Swaps in a minibinder against an HTH marR-type domain-containing protein

The target is an HTH marR-type domain-containing protein from Actinomycetes.

Target sequence: MTQLRDDTAAEALGLLVKETQAILHQRMAERLRHLELSVPQYACLQALDHTPASTSSELARHAFVSRQSMNVLLQGLEKRGLIERSEEPGPRRERATVLTPAAASLLERAHIEVAAVANTMTSQLAAPDMSRLLALLTSCRDSLLASDPG

Starting binder sequence: SLERIEEIEEEQREEMRENFKDEIDDTDYDEDESEEEIEEKKAQMIAELSQMFDNWWPYIFRRR

In silico complex, binder last:
């Protein structure tokens, strides 16, 4: 087997995936800024909406960040009245974090902005192209997952 | 391109630095940490906050 297949296309795909992710992040940050939210703040509120009453330790572990970084994030949300710590610490002295009604309302608006970004990203794709793209990217992911580590 | 990616990533770090400046500055650092150690921790926190889009990606689009 020769090296006649276009290895530059595979590399170009990898670069395009990375660039698309970066631009998606940037556009989301821009949209959420209109709501005075950063991306990590939005993600944290989403995580709490999905898994209520998480502790700061649980949030940090799931986000793969230090407790210090999570505390920085939570302090900002608390100052804005978007989260509260429960009044009763659990047996391990950690207080659960709960969303306020203000945060629930803000999340509804944020969901609209996030959906708008996703819709823009796919706006030029007809339904068959969307289905094909999803399948092809899934195949790429699965190939990477199945590869021999060594 | 790679240049575009690097620009976006730097913009995200600067946004985190600005948005969380007070909270990062107000963090309770140990008394015996040097100024250099504290600046390294601040940089680490900015980096971690900047990367949460990737780390918490399931919650970015996840439906209930």
């Amino acid at each position: 087997m020769t090296q006649l297949r276009d290895d530059t296309a595979a590399e170009a795909l990898g670069l395009l995936v990375k660039e698309t992710q970066a631009i998606l992040h940037q556009r989301m940050a821009e949209r959420l800024r209109h709501l005075e939210l950063s991306v990590p703040q939005y993600a944290c509120l989403q995580a709490l909406d999905h898994t209520p009453a998480s502790t700061s330790s649980e949030l940090a572990r799931h986000a793969f960040v230090s407790r210090q970084s999570m505390n920085v994030l939570l302090q900002g949300l608390e100052k804005r009245g978007l989260i509260e710590r429960s009044e009763e610490p659990g047996p391990r002295r950690e207080r659960a974090t709960v969303l306020t009604p203000a945060a629930a309302s803000l999340l509804e608006r944020a969901h609209i902005e996030v959906a708008a970004v996703a819709n823009t990203m796919t706006s030029q794709l007809a339904a068959p192209d969307m289905s094909r793209l999803l399948a092809l990217l899934t195949s790429c992911r699965d190939s990477l997952l199945a590869s021999d580590p060594g | 391109s790679l240049e575009r990616i690097e620009e976006i990533e730097e913009e995200q770090r600067e946004e985190m630095r600005e948005n969380f400046k007070d909270e990062i500055d107000d963090t309770d650092y140990d008394e015996d940490e040097s100024e250099e150690e504290i600046e390294e921790k601040k940089a680490q926190m900015i980096a971690e906050l900047s990367q949460m889009f990737d780390n918490w990606w399931p919650y970015i689009f996840r439906r209930r």

All structures and effects described here come from computation, and none has been measured.

The first mutant changes binder Glu15 to Tyr, Glu23 to Thr and Glu48 to Tyr, and is predicted to diminish binding sharply. The first two swaps remove salt bridges to target Arg33 and Lys79. Tyr48, in the binder's second helix, still lies against target Val65, Ser66 and Ser69 but loses the glutamate's hydrogen bonds to the serines. The starting design remains the incumbent.

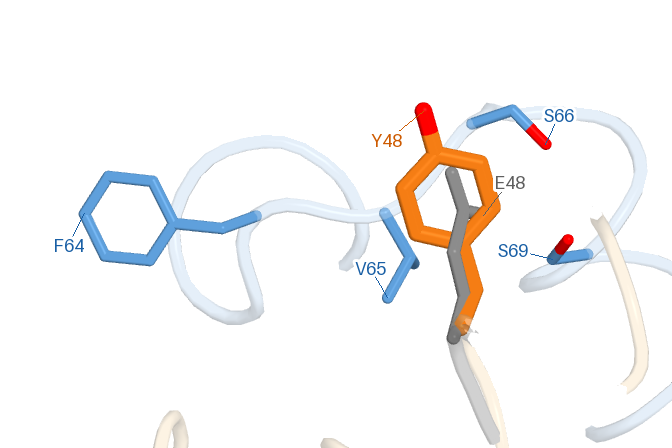
Glu48 to Tyr beside target Val65, Ser66 and Ser69, with the old side chain gray, the new one orange and target residues blue. Each close-up shows one of several predicted models, with close polar atoms joined by dashes; some don't hold up in repeat predictions, and the text doesn't count them.

Combining Glu9 to Arg, Ile24 to Met, Tyr29 to Pro and Leu49 to Ile is predicted to be very harmful. Arg9 trades a salt bridge with target Lys18 for a hydrogen bond to Gln21. Ile49 gains packing on target Pro40 and Met24 keeps Val72, but binder Thr27 and Phe53 lose contact with target Gln68 and Leu24, respectively.

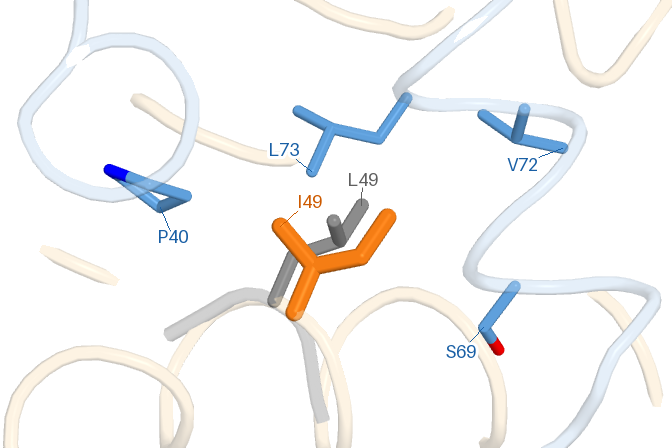
Leu49 to Ile, with target Pro40, Ser69, Val72 and Leu73.

A mutant with Ser1 to Phe, Asp26 to Glu and Met45 to Val is predicted to be deleterious. Phe1 replaces a backbone hydrogen bond to target Glu19 with packing. Yet the longer Glu26 forms a salt bridge with target Lys79, and Val45 adds contact with Val72, so the contacts do not readily explain the decline.

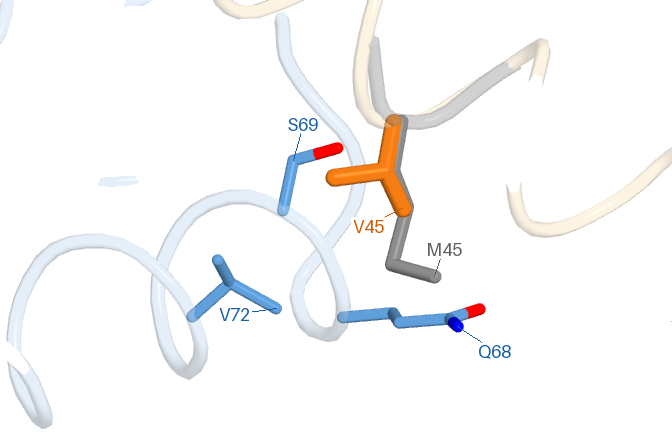
Met45 to Val, with target Gln68, Ser69 and Val72.

Gln12 to Ile, Met16 to Ile and Glu23 to Pro, all in the first helix, are together predicted to be neutral. The isoleucines preserve packing on target His25 and Pro40, although a hydrogen bond to His25 goes. Pro23 retains only target Val72, suggesting that the Lys79 salt bridge is dispensable in this combination. The incumbent stands.

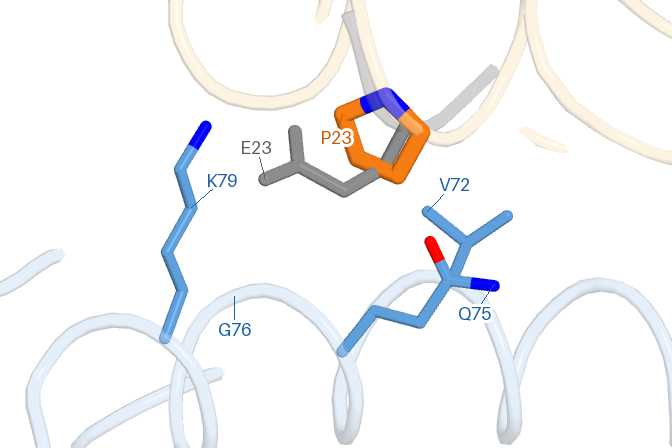
Glu23 to Pro, with target Val72, Gln75, Gly76 and Lys79.

Near the binder's C-terminus, Tyr59 to Phe, Arg62 to Ala and Arg64 to Gln are predicted to be harmless, though not an improvement, and are not kept. Phe59 reproduces the tyrosine's contacts with target Gln46, Ala47 and His50, so the hydroxyl seems unnecessary. Ala62 gives up a hydrogen bond and packing with target His50 at no apparent net cost.

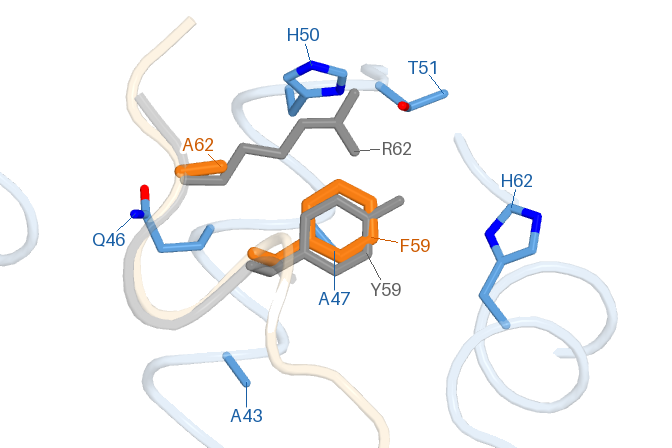
Tyr59 to Phe and Arg62 to Ala, with target Gln46, Ala47 and His50.

Predicted binding diminishes with Arg4 to Gln, Ile8 to Phe, Phe20 to Tyr and Arg64 to Met. The bulkier Phe8 leaves target Ala22 and Ile23 for His25 and Ala29, while Tyr20 hydrogen bonds to Gln41 instead of packing against it. Binder Glu11, Gln12 and Met16 also lose contacts, which suggests that the first helix sits less well.

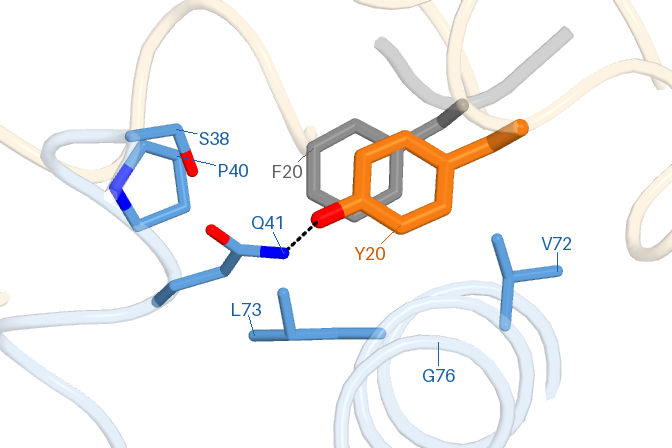
Phe20 to Tyr, with target Gln41, Val72 and Leu73.

The set Ile8 to Leu, Glu48 to Arg and Leu49 to Met is predicted to be strongly deleterious. Leu8 keeps the same partners, and Met49 packs against target Val72. The likelier cause is Arg48, which only grazes target Val65 and Ser66 and cannot accept hydrogen bonds as a carboxylate does.

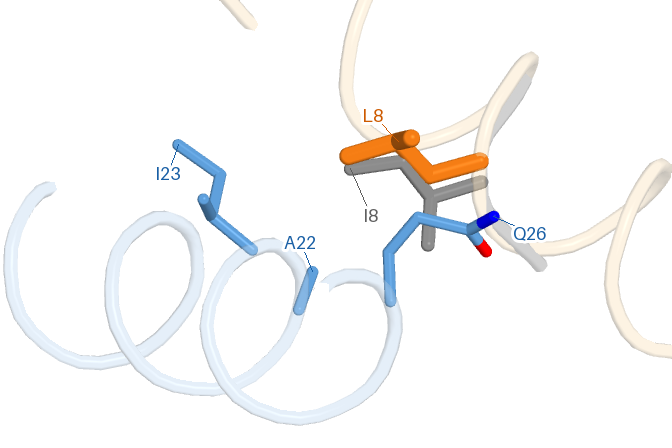
Ile8 to Leu, with target Ala22, Ile23 and Gln26.

Swapping Glu11 to Pro, Met16 to Ala and Glu48 to Asp is predicted to diminish binding. The shorter Asp48 still hydrogen bonds to target Ser69 and the Ser66 backbone but misses the Ser66 side chain. Pro11 loses the hydrogen bond to target Gln26 and may strain the helix, while Ala16 no longer reaches Pro40.

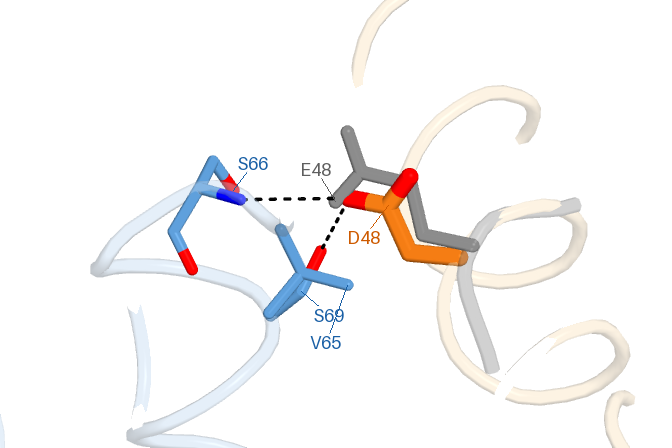
Glu48 to Asp, with target Val65, Ser66 and Ser69.

Glu9 to Asp, Met16 to Ala, Lys41 to Asp and Ile60 to Val make a mutant that is predicted to be harmful. Val60 retains contact with target Met28 and Tyr42, and Asp41 stays peripheral. The cost more plausibly comes from shortening the other two side chains, which removes the salt bridge to target Lys18 and the packing on Pro40.

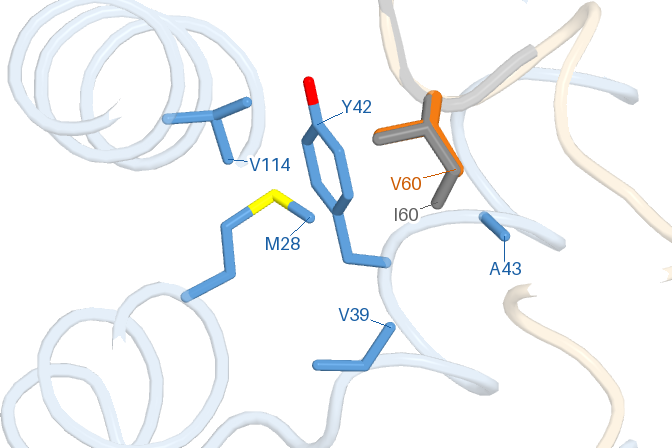
Ile60 to Val, with target Met28 and Tyr42.

With Glu9 to Arg, Lys41 to Glu and Glu48 to Gly, the predicted effect is deleterious. Arg9 puts positive charge beside target Lys18, where there was a salt bridge. Gly48 has no side chain to hydrogen bond with target Ser66 and Ser69, and glycine tends to destabilize helices.

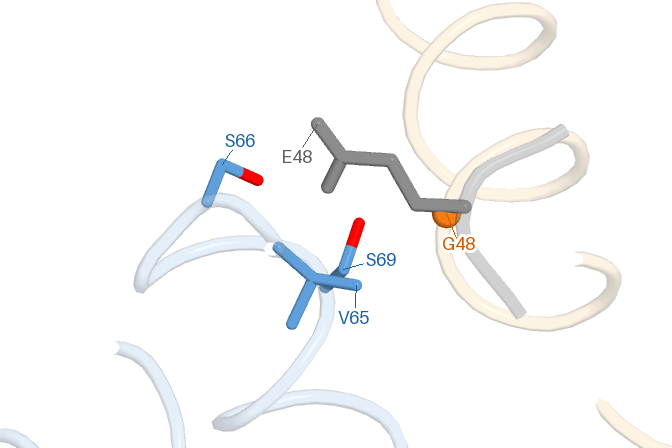
Glu48 to Gly, with target Val65, Ser66 and Ser69.

Asn19 to Leu, Glu23 to Ala and Tyr29 to Trp are jointly predicted to diminish binding. Leu19 gains packing on target Ser38, and Trp29 remains marginal. Ala23 loses the salt bridge to target Lys79 and scarcely meets Val72. Since the Pro23 mutant was tolerated without that bridge, the lost packing may matter more.

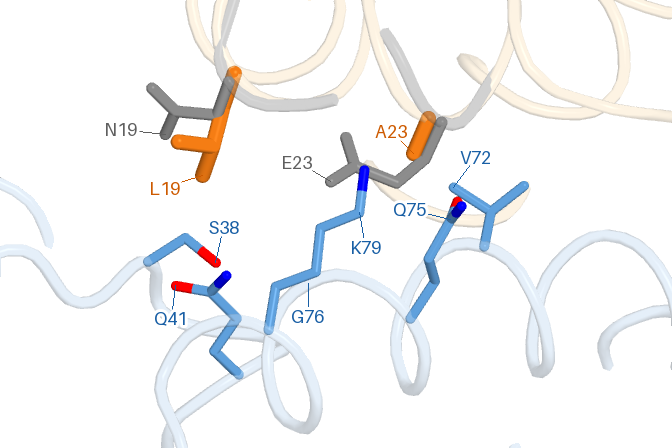
Glu23 to Ala and Asn19 to Leu, with target Ser38, Val72, Gln75 and Lys79.

The mutant carrying Gln12 to Leu, Phe20 to Leu and Glu23 to Arg is predicted to be highly harmful. Leu12 still packs on target His25, but Leu20 relinquishes the ring's contacts with Gln41 and Leu73 and hardly reaches Val72. Arg23 touches only target Gly76, so both swaps probably leave the patch around Val72 poorly covered.

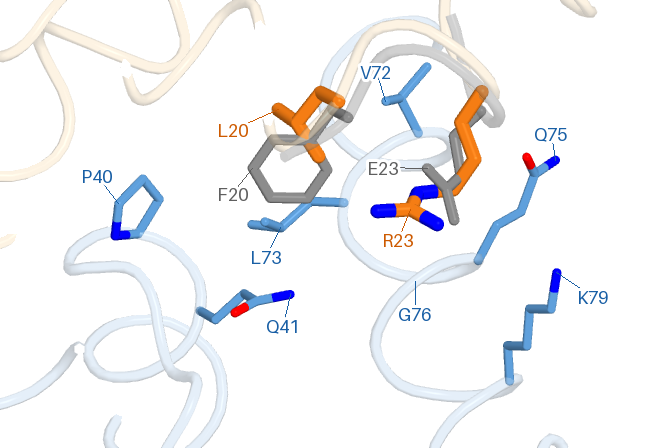
Glu23 to Arg and Phe20 to Leu, with target Gln41, Val72, Leu73, Gly76 and Lys79.

Gln12 to Ile, Asp26 to Glu and Arg64 to Ala are together predicted to boost binding, and this mutant becomes the incumbent. Ile12 packs against target His25 without the former hydrogen bond, and Glu26 joins binder Glu23 in pairing with target Lys79. Position 64 has no stable contact before or after. Ile12 and Glu26 each appeared earlier in mutants that brought no gain, so neither can be credited alone.

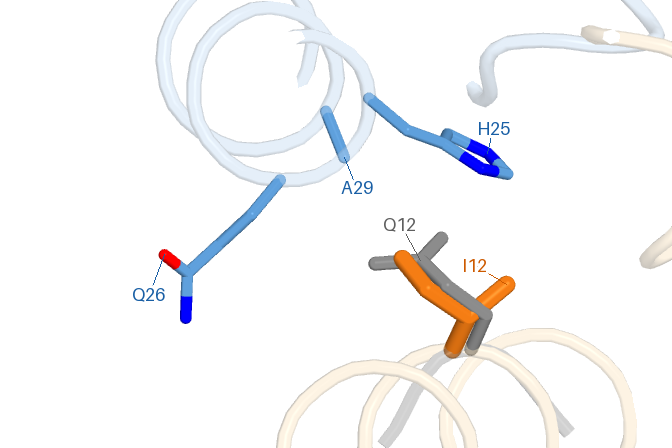
Gln12 to Ile, with target His25, Gln26 and Ala29.

On this new background, Glu11 to Ala, Glu15 to Arg, Ile24 to Val and Glu48 to Leu are predicted to diminish binding greatly. Arg15 turns the salt bridge with target Arg33 into a like-charge encounter, and Ala11 drops the hydrogen bond to Gln26. Leu48 packs on target Val65 and Ser66 but cannot hydrogen bond to the serines.

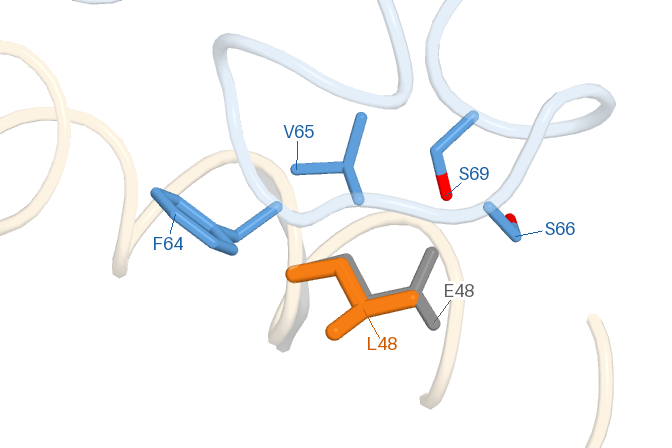
Glu48 to Leu, with target Val65, Ser66 and Ser69.

A mutant with Glu15 to Thr, Phe20 to Trp, Glu48 to Lys and Ile60 to Ser is predicted to be severely deleterious. No reliable binding geometry emerges, so its contacts cannot be read. The original residues held target Arg33, the Val72 patch, Ser66 and Met28, respectively, and disturbing all these sites at once is plausibly too much.

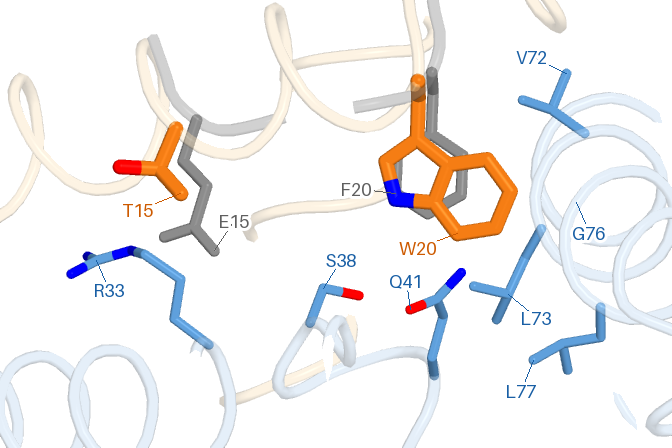
Phe20 to Trp and Glu15 to Thr, with target Arg33, Gln41, Val72 and Leu73.

Changing Glu23 to Ser, Ile24 to Val and Met45 to Ile is predicted to be harmful. Ser23 loses target Gln75, Gly76 and Lys79, yet all three new residues pack on Val72. Because Pro23 shed the same partners in a neutral mutant, the contacts explain this result only in part.

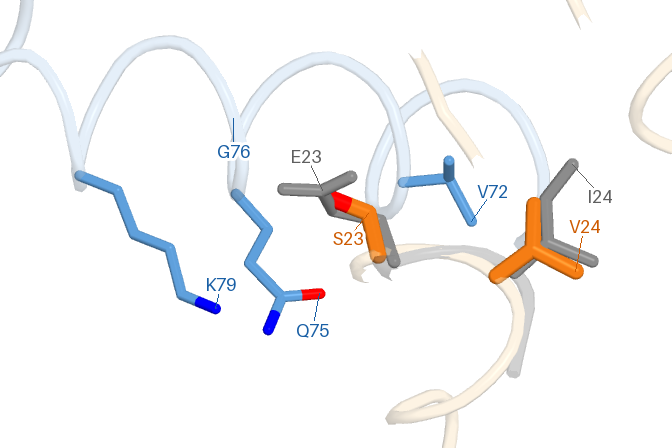
Glu23 to Ser and Ile24 to Val, with target Val72, Gln75, Gly76 and Lys79.

Met16 to Arg, Ile24 to Met, Met45 to Leu and Phe53 to Leu are predicted to diminish binding substantially. Phe53 filled a site formed by target Gln21, Leu24, His25, Met28 and Val39, whereas Leu53 reaches only Val39 and Pro40. Arg16 and Met24 make no lasting contact, and the binder shifts on the target, perhaps because several hydrophobic anchors weaken together.

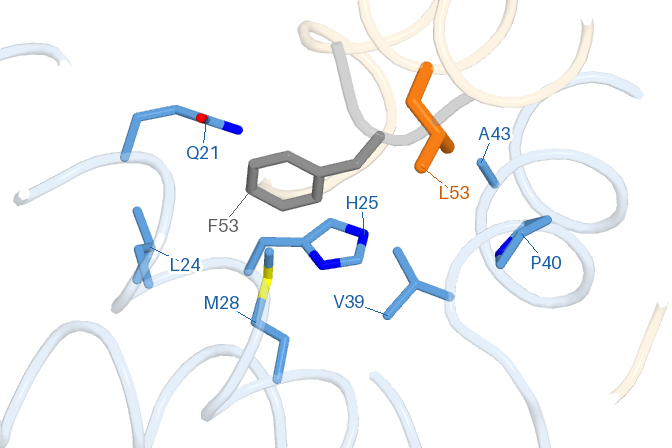
Phe53 to Leu, with target Gln21, Leu24, His25, Met28, Val39 and Pro40.

For Ile5 to Val, Glu11 to Lys and Glu48 to Met, the predicted effect is deleterious. Val5 keeps its packing on target Lys18 and Glu19 and adds Ala22, but Lys11 loses the hydrogen bond to Gln26. Met48 covers the same target residues as the glutamate without its hydrogen bonds, suggesting again that shape alone is insufficient there.

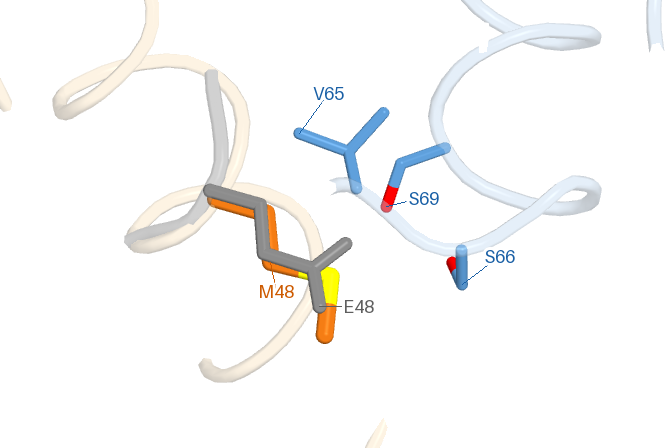
Glu48 to Met, with target Val65, Ser66 and Ser69.

Ser1 to Gly, Met16 to Ile, Met45 to Ile and Trp56 to Met are collectively predicted to be beneficial, and this mutant replaces the incumbent. Gly1 loses the backbone hydrogen bond to target Glu19, Ile16 keeps Pro40, and Ile45 adds Val72. Met56 retains only target Ala43 and Ala63 from the tryptophan's broad footprint, while binder Leu49 gains packing on target Ser69 and Leu73. The smaller side chain may let the second helix settle closer, but no swap is isolated.

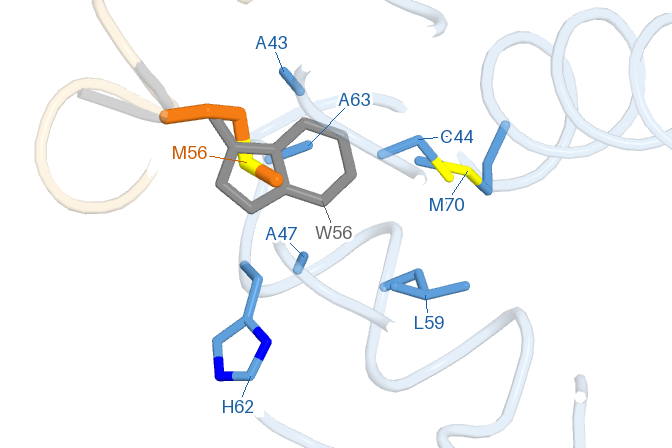
Trp56 to Met, with target Ala43, Cys44, Ala47, Leu59, Ala63 and Met70.

This mutant is the best design overall and is predicted to bind better than the start, with a confidently modelled interface. It carries Gly1, Ile12, Ile16, Glu26, Ile45, Met56 and Ala64.

Final binder sequence: GLERIEEIEEEIREEIRENFKDEIDETDYDEDESEEEIEEKKAQIIAELSQMFDNMWPYIFRRA

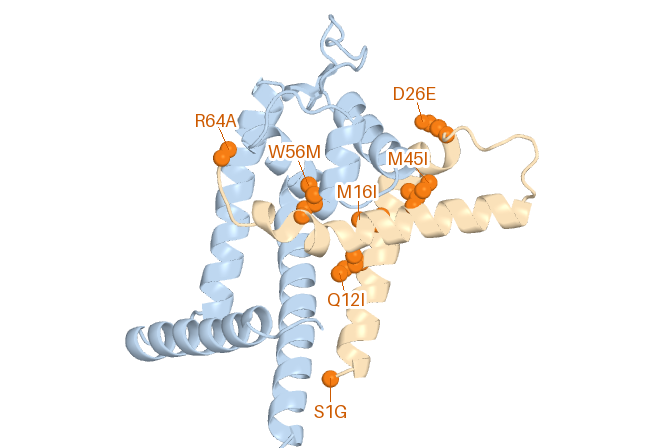
The final complex, with the target pale blue, the binder pale orange and side chains that differ from the start as orange spheres.

The predictions favor a hydrophobic center bordered by acidic side chains, although every swap was assessed in combination with others. The most consistent preference is glutamate at binder position 48, hydrogen bonded to target Ser66 and Ser69, as every mutant replacing it fares worse. Binder Glu9 and Glu15 suit target Lys18 and Arg33, and binder Glu11 hydrogen bonds to target Gln26. Binder Glu23 and Glu26 pair with target Lys79, though the Glu23 bridge is not always needed.

In the center, the predictions favor phenylalanine at binder position 20, against target Val72 and Leu73, and at 53, against target Leu24, His25 and Val39. Isoleucine fits at 12, 16 and 45, facing target His25, Pro40 and Val72, and methionine suffices at 56. Binder positions 59, 62 and 64 appear tolerant. The changes to avoid are positive charge facing the target's basic residues, loss of the glutamate at 48, alanine or arginine at 16, and replacement of either central phenylalanine.